User: A tyrosine on one of the target's strands stands out in this site, among hydrophobic side chains and flanking loops. The target is FMN-dependent NADH:quinone oxidoreductase from Bradyrhizobium sp., and the binder is a nanobody.

Target: MKLLHIDSSIAGVGSVTRELSAEIVALLKGADKSWNVIYRDLVAEPLSHLTGGYLAALQGAPADQAVQADVGAGLAVMEDFLAADVIVIGAPMYNFGVPSQLKAWIDRLAVPGKTFSYGEHGPVGLCKGKKVIVASARGGIFSAGSPLAALDHQENYLLSFFGFLGIAEISFVRAEGVALGPVVRAKAIAAAKEHAAKLAA

Starting nanobody: QVQLQESGGGLVQPGGSLRLSCAASGFTVSATELRWYRQAPGEEREFVAFISGGDGSTNYADSVKGRFTISRDNGKNTLYLQMNSLKPEDTAVYFCVAALMPFIESWGQGTQVTVSS

This is the structural model for those sequences.
Amino acid sequence: MKLLHIDSSIAGVGSVTRELSAEIVALLKGADKSWNVIYRDLVAEPLSHLTGGYLAALQGAPADQAVQADVGAGLAVMEDFLAADVIVIGAPMYNFGVPSQLKAWIDRLAVPGKTFSYGEHGPVGLCKGKKVIVASARGGIFSAGSPLAALDHQENYLLSFFGFLGIAEISFVRAEGVALGPVVRAKAIAAAKEHAAKLAA
Amino acid sequence: QVQLQESGGGLVQPGGSLRLSCAASGFTVSATELRWYRQAPGEEREFVAFISGGDGSTNYADSVKGRFTISRDNGKNTLYLQMNSLKPEDTAVYFCVAALMPFIESWGQGTQVTVSS
């Protein structure tokens, strides 16, 4: 089975999502020895912004060397995504949404005929059977029932995007309030790791 | 630049046939998800037919199944819509559409089909 592990935190040492995504992968591998893990660090090796030239070239338009290289990178991203049975994504909340580096990766995944198709009633996702686990972190408290819940454009976006591709199994291993002091941070991380252990069991 | 140009519309009697063509430039029809839509006066655009860029699989609106056939000619880089057993309800401007991303598409200018006696 293939596991795709994605990190997108701009923080190095002390990144909550890098710690949580690594923990999730370790727990999955401990429970099932058959996992073949492909890792991408979207900060260390970022994808370019989406361009009109890139989209045209995917459709067969002539392209210069720079666009051809970008198409190659996008096809490699798509190959890894299509092959994966489980995707583990480290996604910190930046400015209420996903990191820009993660968004650039997401922009490579919605391709007609590969990850969604068209029918009489609009688009239909083609990625049924995949599972997504998000290592989700945020400085404040954004979960349901909190005063800031309506501002969570990070988890709601990811839920909507992968749902559009037909992925029904998406889980959020969440550490929130990580900027509210060391005690709150430590409790949030410990609870997230406990949750991750239950998902991997 | 991706460009689409429809042709083949016209006036036809009920029960008649027309073949619409969509000439493509700036991209390859065999590599592209392609669709036909139509719009009658005062109505929203309506899906008609789809052809996959890869395996050539097709899908049709229920209102046209068995009467319309979508196809392509890769050598001419052209998409077709064969319309048989035409009805007055088929009167519309017909557009060919190339998909780029979800809800981001390239549209032709349209060709008028009028079905009346």
């Amino acid at each position: 089975m293939k596991l795709l592990h994605i990190d997108s935190s701009i923080a190095g040492v002390g990144s909550v999502t890098r710690e949580l995504s690594a923990e999730i992968v370790a727990l999955l591998k401990g429970a099932d020895k058959s996992w073949n893990v492909i890792y991408r660090d979207l900060v260390a090796e970022p994808l370019s912004h989406l361009t009109g030239g890139y989209l045209a070239a995917l459709q067969g338009a002539p392209a210069d060397q720079a666009v051809q290289a970008d198409v190659g990178a996008g096809l490699a991203v798509m190959e890894d995504f299509l092959a994966a049975d489980v995707i583990v994504i480290g996604a910190p909340m930046y400015n209420f949404g996903v990191p820009s580096q993660l968004k650039a990766w997401i922009d490579r995944l919605a391709v007609p005929g590969k990850t969604f198709s068209y029918g009489e009633h609009g688009p239909v996702g083609l990625c049924k059977g995949k599972k997504v686990i998000v290592a989700s972190a945020r400085g404040g408290i954004f979960s349901a029932g909190s005063p800031l819940a309506a501002l969570d454009h990070q988890e709601n976006y990811l839920l909507s995007f992968f749902g559009f591709l037909g992925i029904a199994e998406i889980s959020f291993v969440r550490a929130e309030g990580v900027a509210l002091g060391p005690v709150v941070r430590a409790k949030a991380i410990a609870a997230a790791k406990e949750h991750a252990a239950k998902l991997a069991a | 630049q991706v460009q689409l140009q429809e042709s083949g519309g016209g006036l036809v009697q009920p029960g008649g046939s027309l073949r619409l063509s969509c000439a493509a430039s700036g991209f390859t029809v065999s590599a592209t998800e392609l669709r036909w839509y139509r719009q009658a006066p005062g109505e929203e655009r309506e899906f008609v037919a789809f052809i996959s860029g890869g395996d050539g699989s097709t899908n049709y609106a229920d209102s046209v199944k068995g009467r319309f056939t979508i196809s392509r000619d890769n050598g001419k880089n052209t998409l077709y819509l064969q319309m048989n057993s035409l009805k007055p309800e088929d009167t519309a401007v017909y557009f060919c559409v190339a998909a780029l991303m979800p809800f981001i598409e390239s549209w032709g200018q349209g060709t008028q089909v009028t079905v009346s006696s």

How do they meet?

Model: All structures and outcomes here are computed predictions about the interface, not measurements. With each chain numbered sequentially, that tyrosine is Y118, and it lies against binder R35 and A99. In CDR3, M101 meets target L50 and L55, P102 sits among target A110, F116 and F164, and F103 touches target P123. CDR1 runs past the target's helical Q59.

User: If we make G53Y/G54L in the binder, do we lose affinity?

Model: No, predicted affinity rises. Neither CDR2 glycine has a steady contact, whereas Y53 hydrogen-bonds to the backbone of target P112 and L54 grazes G113. The longer side chains may help by reaching this loop. Both swaps carry forward in the best design so far.

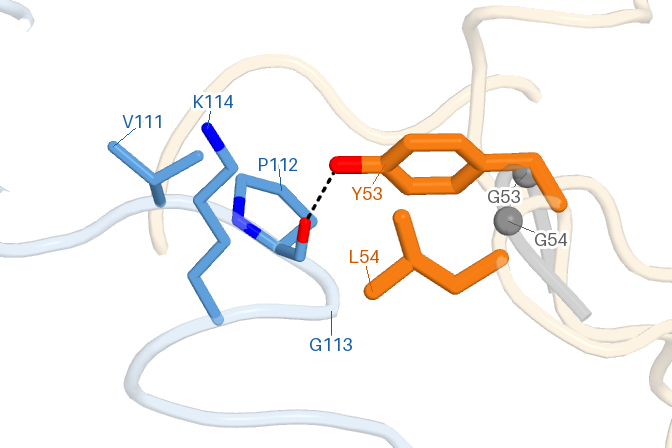
G53Y/G54L near target P112, G113 and K114, with old side chains gray, new ones orange and target residues blue. The close-ups each come from a single predicted structure, whose polar contacts are dashed; a bond that most other predictions lack is treated as absent in the text.

User: Briefly: Y53F/L100F/P102N and binding?

Model: Predicted binding is badly impaired. The mutant removes Y53's hydroxyl and the proline nestled against target F116 and F164, but no reliable pose emerges to show which matters.

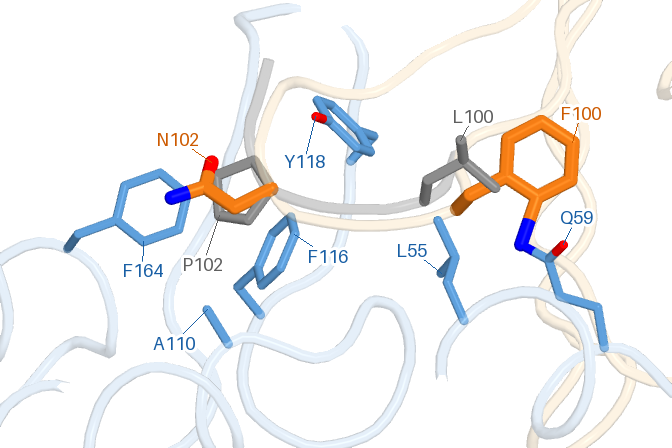
P102N/L100F near target L55, Q59, F116 and F164.

User: Should T28V/F103H go into the affinity-maturation round?

Model: No; it seems to undermine modelled binding severely. V28 keeps the backbone-to-backbone bond with target Q59 but loses threonine's additional one. H103 gives up target P123 and F164, perhaps being too polar for them.

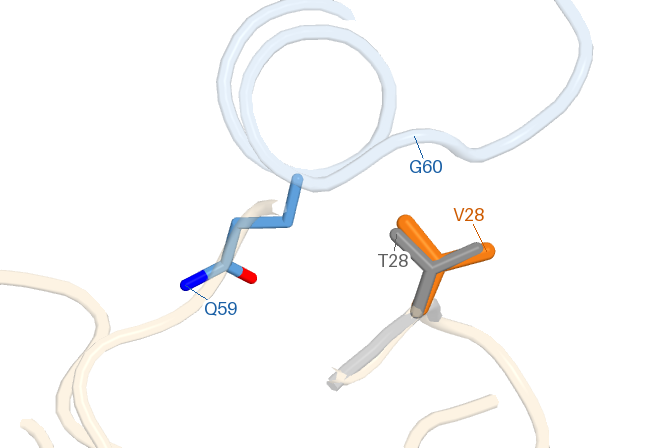
T28V beside target Q59 and G60.

User: If we make Y53F/F103Y, do we lose affinity?

Model: Yes, predicted affinity falls. F53 rests against target G113 and K114 but has no hydroxyl to bond with P112. Y103 keeps target P123 and makes a backbone hydrogen bond to Y118, yet leaves F164. Either swap could be responsible.

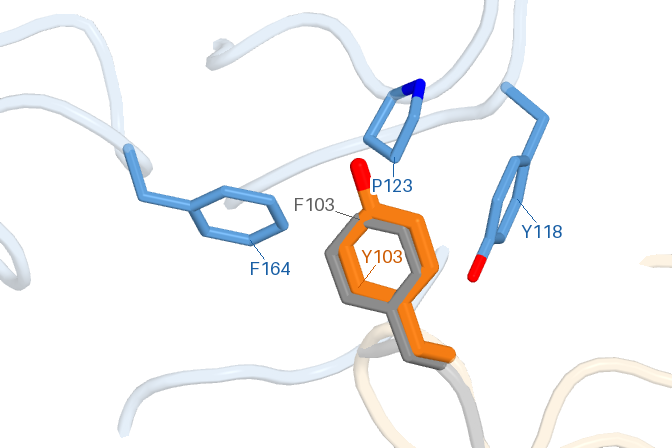
F103Y with target Y118, P123 and F164.

User: Briefly: L54F/L100G/M101F and binding?

Model: It is predicted to suffer greatly, with no dependable pose. Both leucines make only light contact, whereas M101 fits against target L50 and L55. A rigid ring may fit poorly there, or glycine may loosen CDR3.

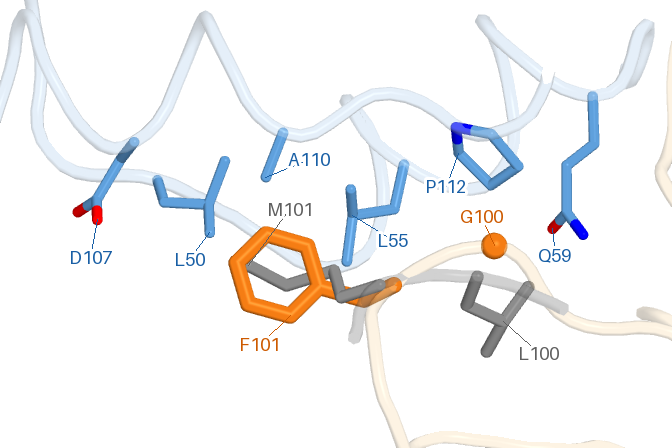
M101F/L100G near target L50, L55 and Q59.

User: Should R35W/L100W/P102Y go into the maturation round?

Model: No; computed binding is far weaker. Large aromatics replace residues facing target Y118, L55 and F116. Crowding is plausible, but the mutant cannot be placed with confidence.

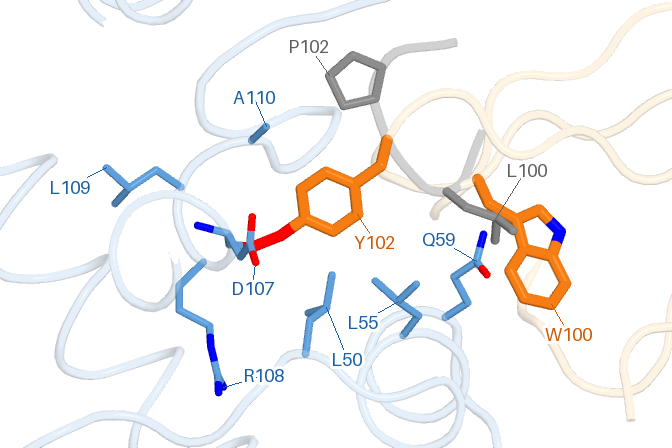
P102Y/L100W near target L50, L55, Q59 and A110.

User: If we make F50N/L100F/E105L, does affinity drop?

Model: Yes, sharply, in the prediction. The original residues only skim the target, F50 and E105 near Y118, and the new pose is uncertain, so contacts don't explain the loss.

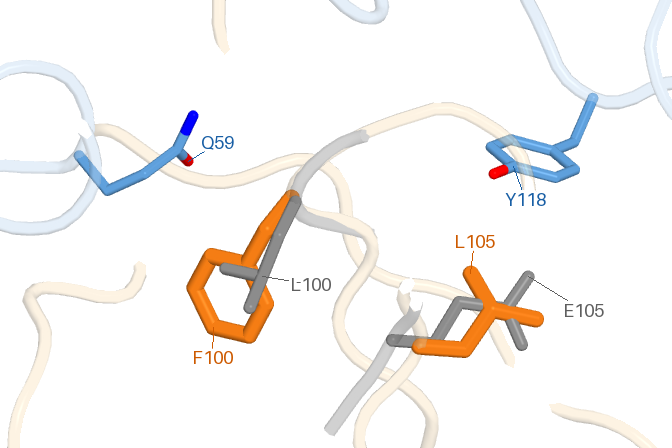
L100F/E105L with target Q59 and Y118.

User: Briefly: A99S/F103N and binding?

Model: The pair impairs predicted binding. S99 keeps alanine's contacts and adds a hydrogen bond to target Y118, but N103 lets go of target P123 and F164. Losing the hydrophobic ring probably outweighs the new bond.

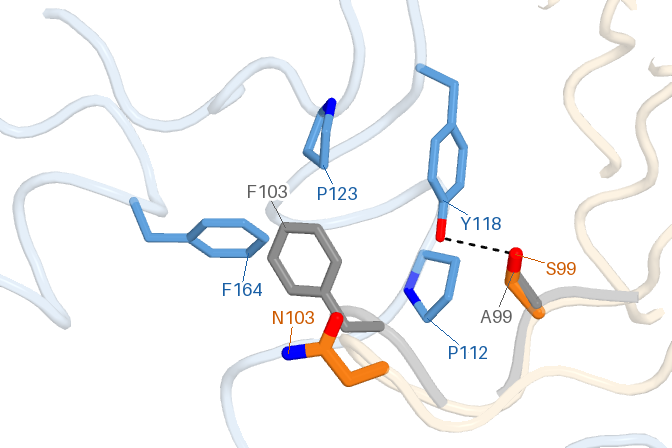
A99S/F103N among target P112, Y118, P123 and F164.

User: Should G26R/E105L go forward?

Model: No; it seems to weaken modelled binding greatly. G26 just brushes target A61, and E105 target Y118. Removing a flexible glycine or shifting the charge might matter, but without a trustworthy pose the cause stays open.

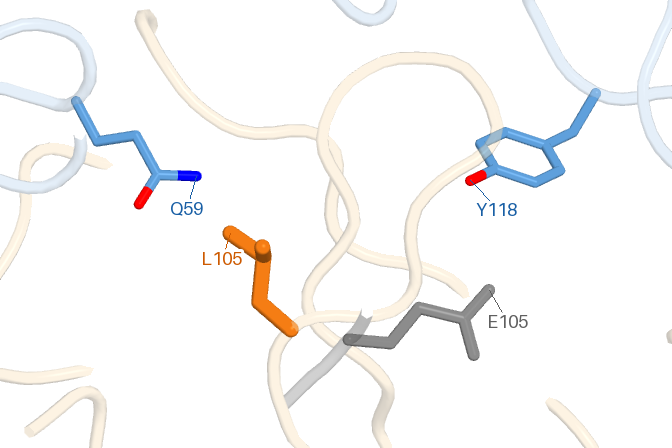
E105L laid onto the earlier design's pose, near target Q59 and Y118.

User: If we make N59T/P102N, do we lose affinity?

Model: Yes, expected affinity falls steeply. Binder position 59 loses only faint contact with target G119 and E120. N102 trades proline's nonpolar contacts with target A110, F116 and F164 for hydrogen bonds to the D107 and A110 backbones, apparently a poor exchange.

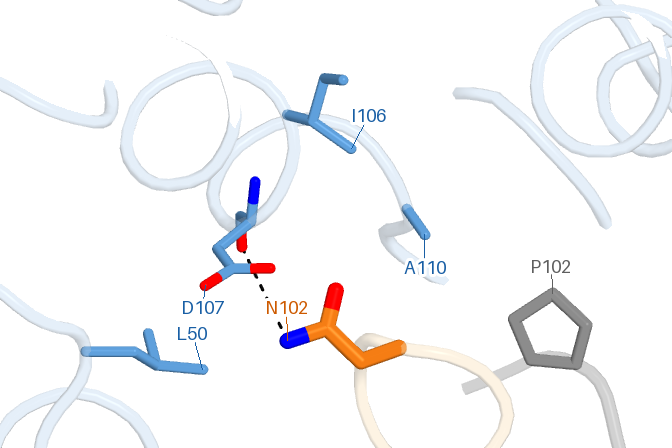
P102N near target D107 and A110, with the old binder laid onto the new pose.

User: Briefly: L54H/A99P/L100Y and binding?

Model: Computed binding weakens. H54 still grazes target G113 and Y100 leans on target Q59, but P99, which has no amide hydrogen, loses the backbone bond to Q59. Binder T28 and Y53 each lose a hydrogen bond too, so no single cause stands out.

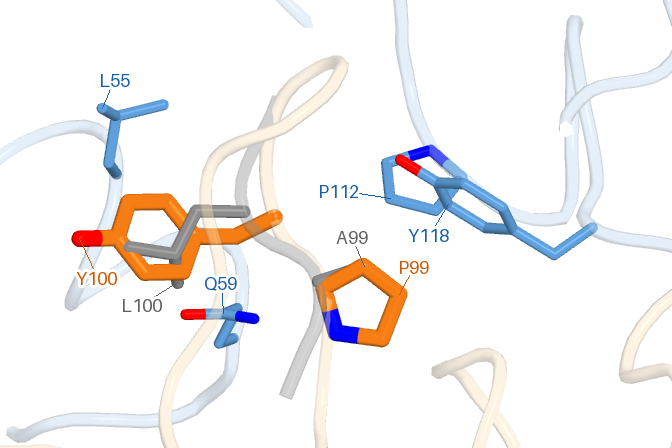
A99P/L100Y with target L55, Q59, P112 and Y118.

User: Should P102I/F103V go into the maturation round?

Model: No; predicted binding is much poorer, and no pose is convincing. Both replacements are hydrophobic, which suggests that the patch around target F116, P123 and F164 also needs the shape of one or both rings.

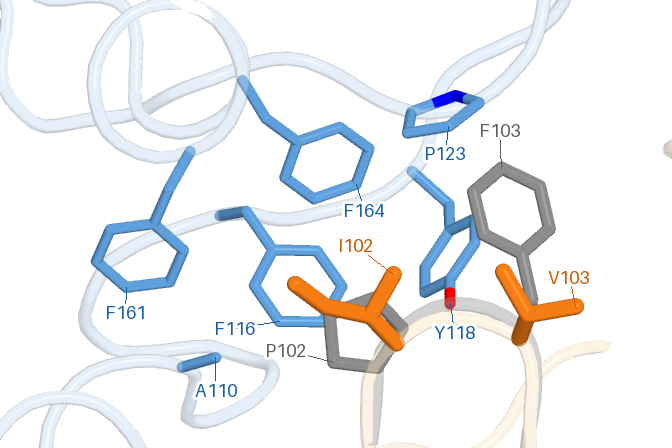
P102I/F103V near target A110, F116, P123 and F164.

User: If we make A31N/T32S, do we lose affinity?

Model: No, predicted affinity is about the same. N31 lies against target Q59 as alanine does, and S32 touches it as lightly as threonine. The best design so far stays unchanged.

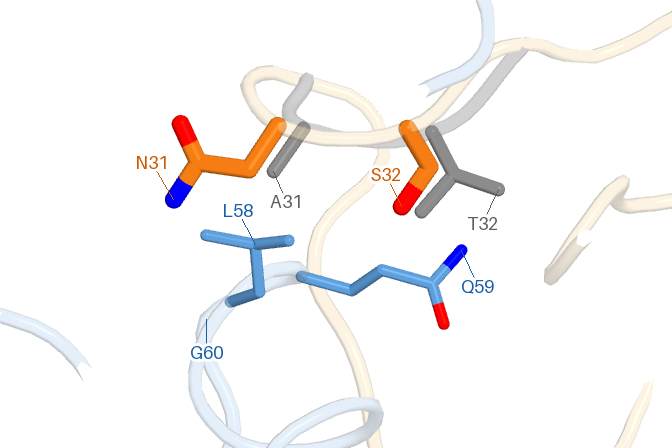
A31N/T32S beside target L58, Q59 and G60.

User: Briefly: T32P/R35L and binding?

Model: Modelled binding is heavily impaired. Leucine may not cover target Y118 as the long arginine does, and proline may distort CDR1 near target Q59, though the pose is too uncertain to tell.

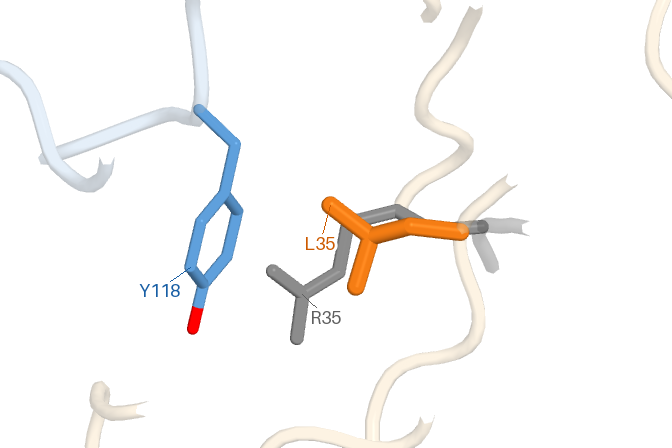
R35L beside target Y118.

User: Should F27L/P102K go forward?

Model: No; it is expected to undermine binding severely. It removes a ring from beside target Q59 and puts a charge where proline meets target F116 and F164. Burying lysine would be costly, but no credible pose confirms that.

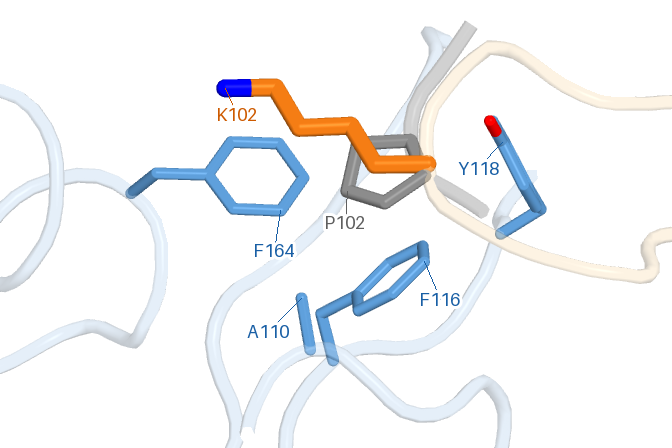
P102K among target A110, F116, Y118 and F164.

User: If we make Y53V/L54P/L100F, do we lose affinity?

Model: No, computed affinity is roughly kept, though the swaps are not adopted. Y53's bond to target P112, A99's to Q59 and F103's contact with F164 all disappear. Possibly in compensation, P54 settles against target G113, F100 meets Q59, and binder T32 hydrogen-bonds to Q59.

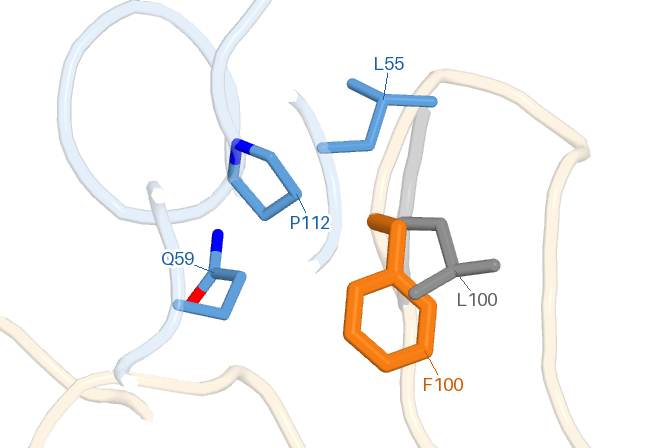
L100F near target L55, Q59 and P112.

User: Briefly: T28R/T32S/F50V and binding?

Model: Predicted binding improves greatly, making this the best design so far. R28 keeps the backbone-to-backbone bond with target Q59 and the contact with G60, while S32 now hydrogen-bonds to Q59. V50 skims target S117 and Y118 as phenylalanine does, and framework residues A61 and D62 gain contacts with target E120. The nanobody may sit slightly differently, but no swap earns sole credit, and T32S brings no gain alongside A31N.

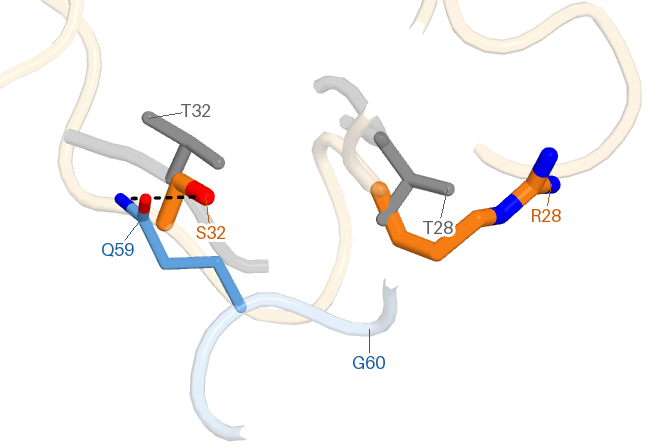
T28R/T32S beside target Q59 and G60.

User: Should R35I/P102W be added to that design?

Model: No; modelled binding is far worse. I35 still meets target Y118, and W102 reaches F116, Y118, P123 and F164 while leaving A110. Binder E33 and F103 lose hydrogen bonds to target G113 and Y118, so tryptophan's bulk or arginine's removal may unsettle neighbouring residues.

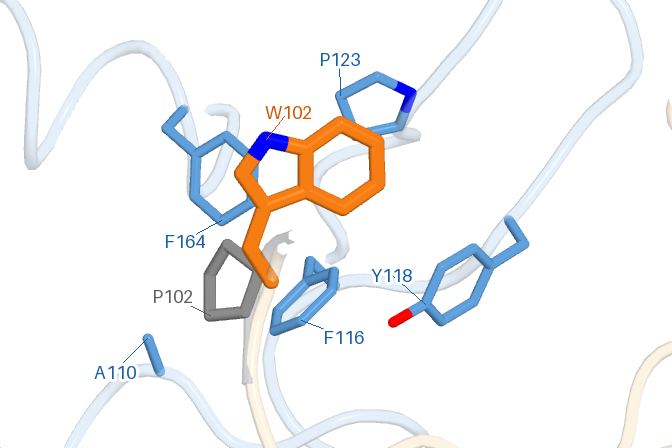
P102W among target A110, F116, Y118, P123 and F164.

User: Which design is best overall?

Model: The one carrying T28R/T32S/F50V/G53Y/G54L. It is predicted to bind far better than the start, with moderate confidence in its interface.

Its sequence: QVQLQESGGGLVQPGGSLRLSCAASGFRVSASELRWYRQAPGEEREFVAVISYLDGSTNYADSVKGRFTISRDNGKNTLYLQMNSLKPEDTAVYFCVAALMPFIESWGQGTQVTVSS

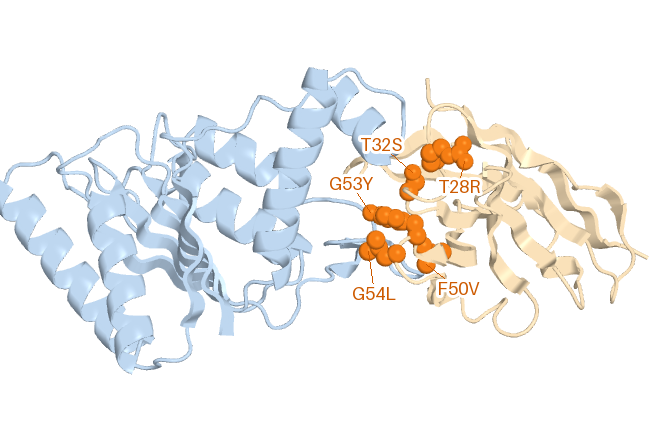
The final complex, with the target pale blue, the binder pale orange and side chains differing from the start as orange spheres.

User: What does this target want from a binder?

Model: The predictions favor a closely fitted hydrophobic CDR3: flexible M101 against target L50 and L55, compact P102 among A110, F116 and F164, and aromatic F103 against P123 and F164. They also favor the long R35 side chain on target Y118. Every mutant altering these positions fares worse, although each carries several swaps.

Around that core, they favor hydrogen bonds to target Q59 from small, polar S32 and the backbones of R28 and A99, and from E33 to target G113 and S117. Y53 and L54 reach the target's P112 to K114 loop, though other side chains can serve there. Valine suffices at binder position 50, while the framework rests against target E120.

They argue against polar, charged, branched or bulky replacements for P102, against smaller or more polar residues at binder position 103, and against giving up those hydrophobic contacts for extra hydrogen bonds.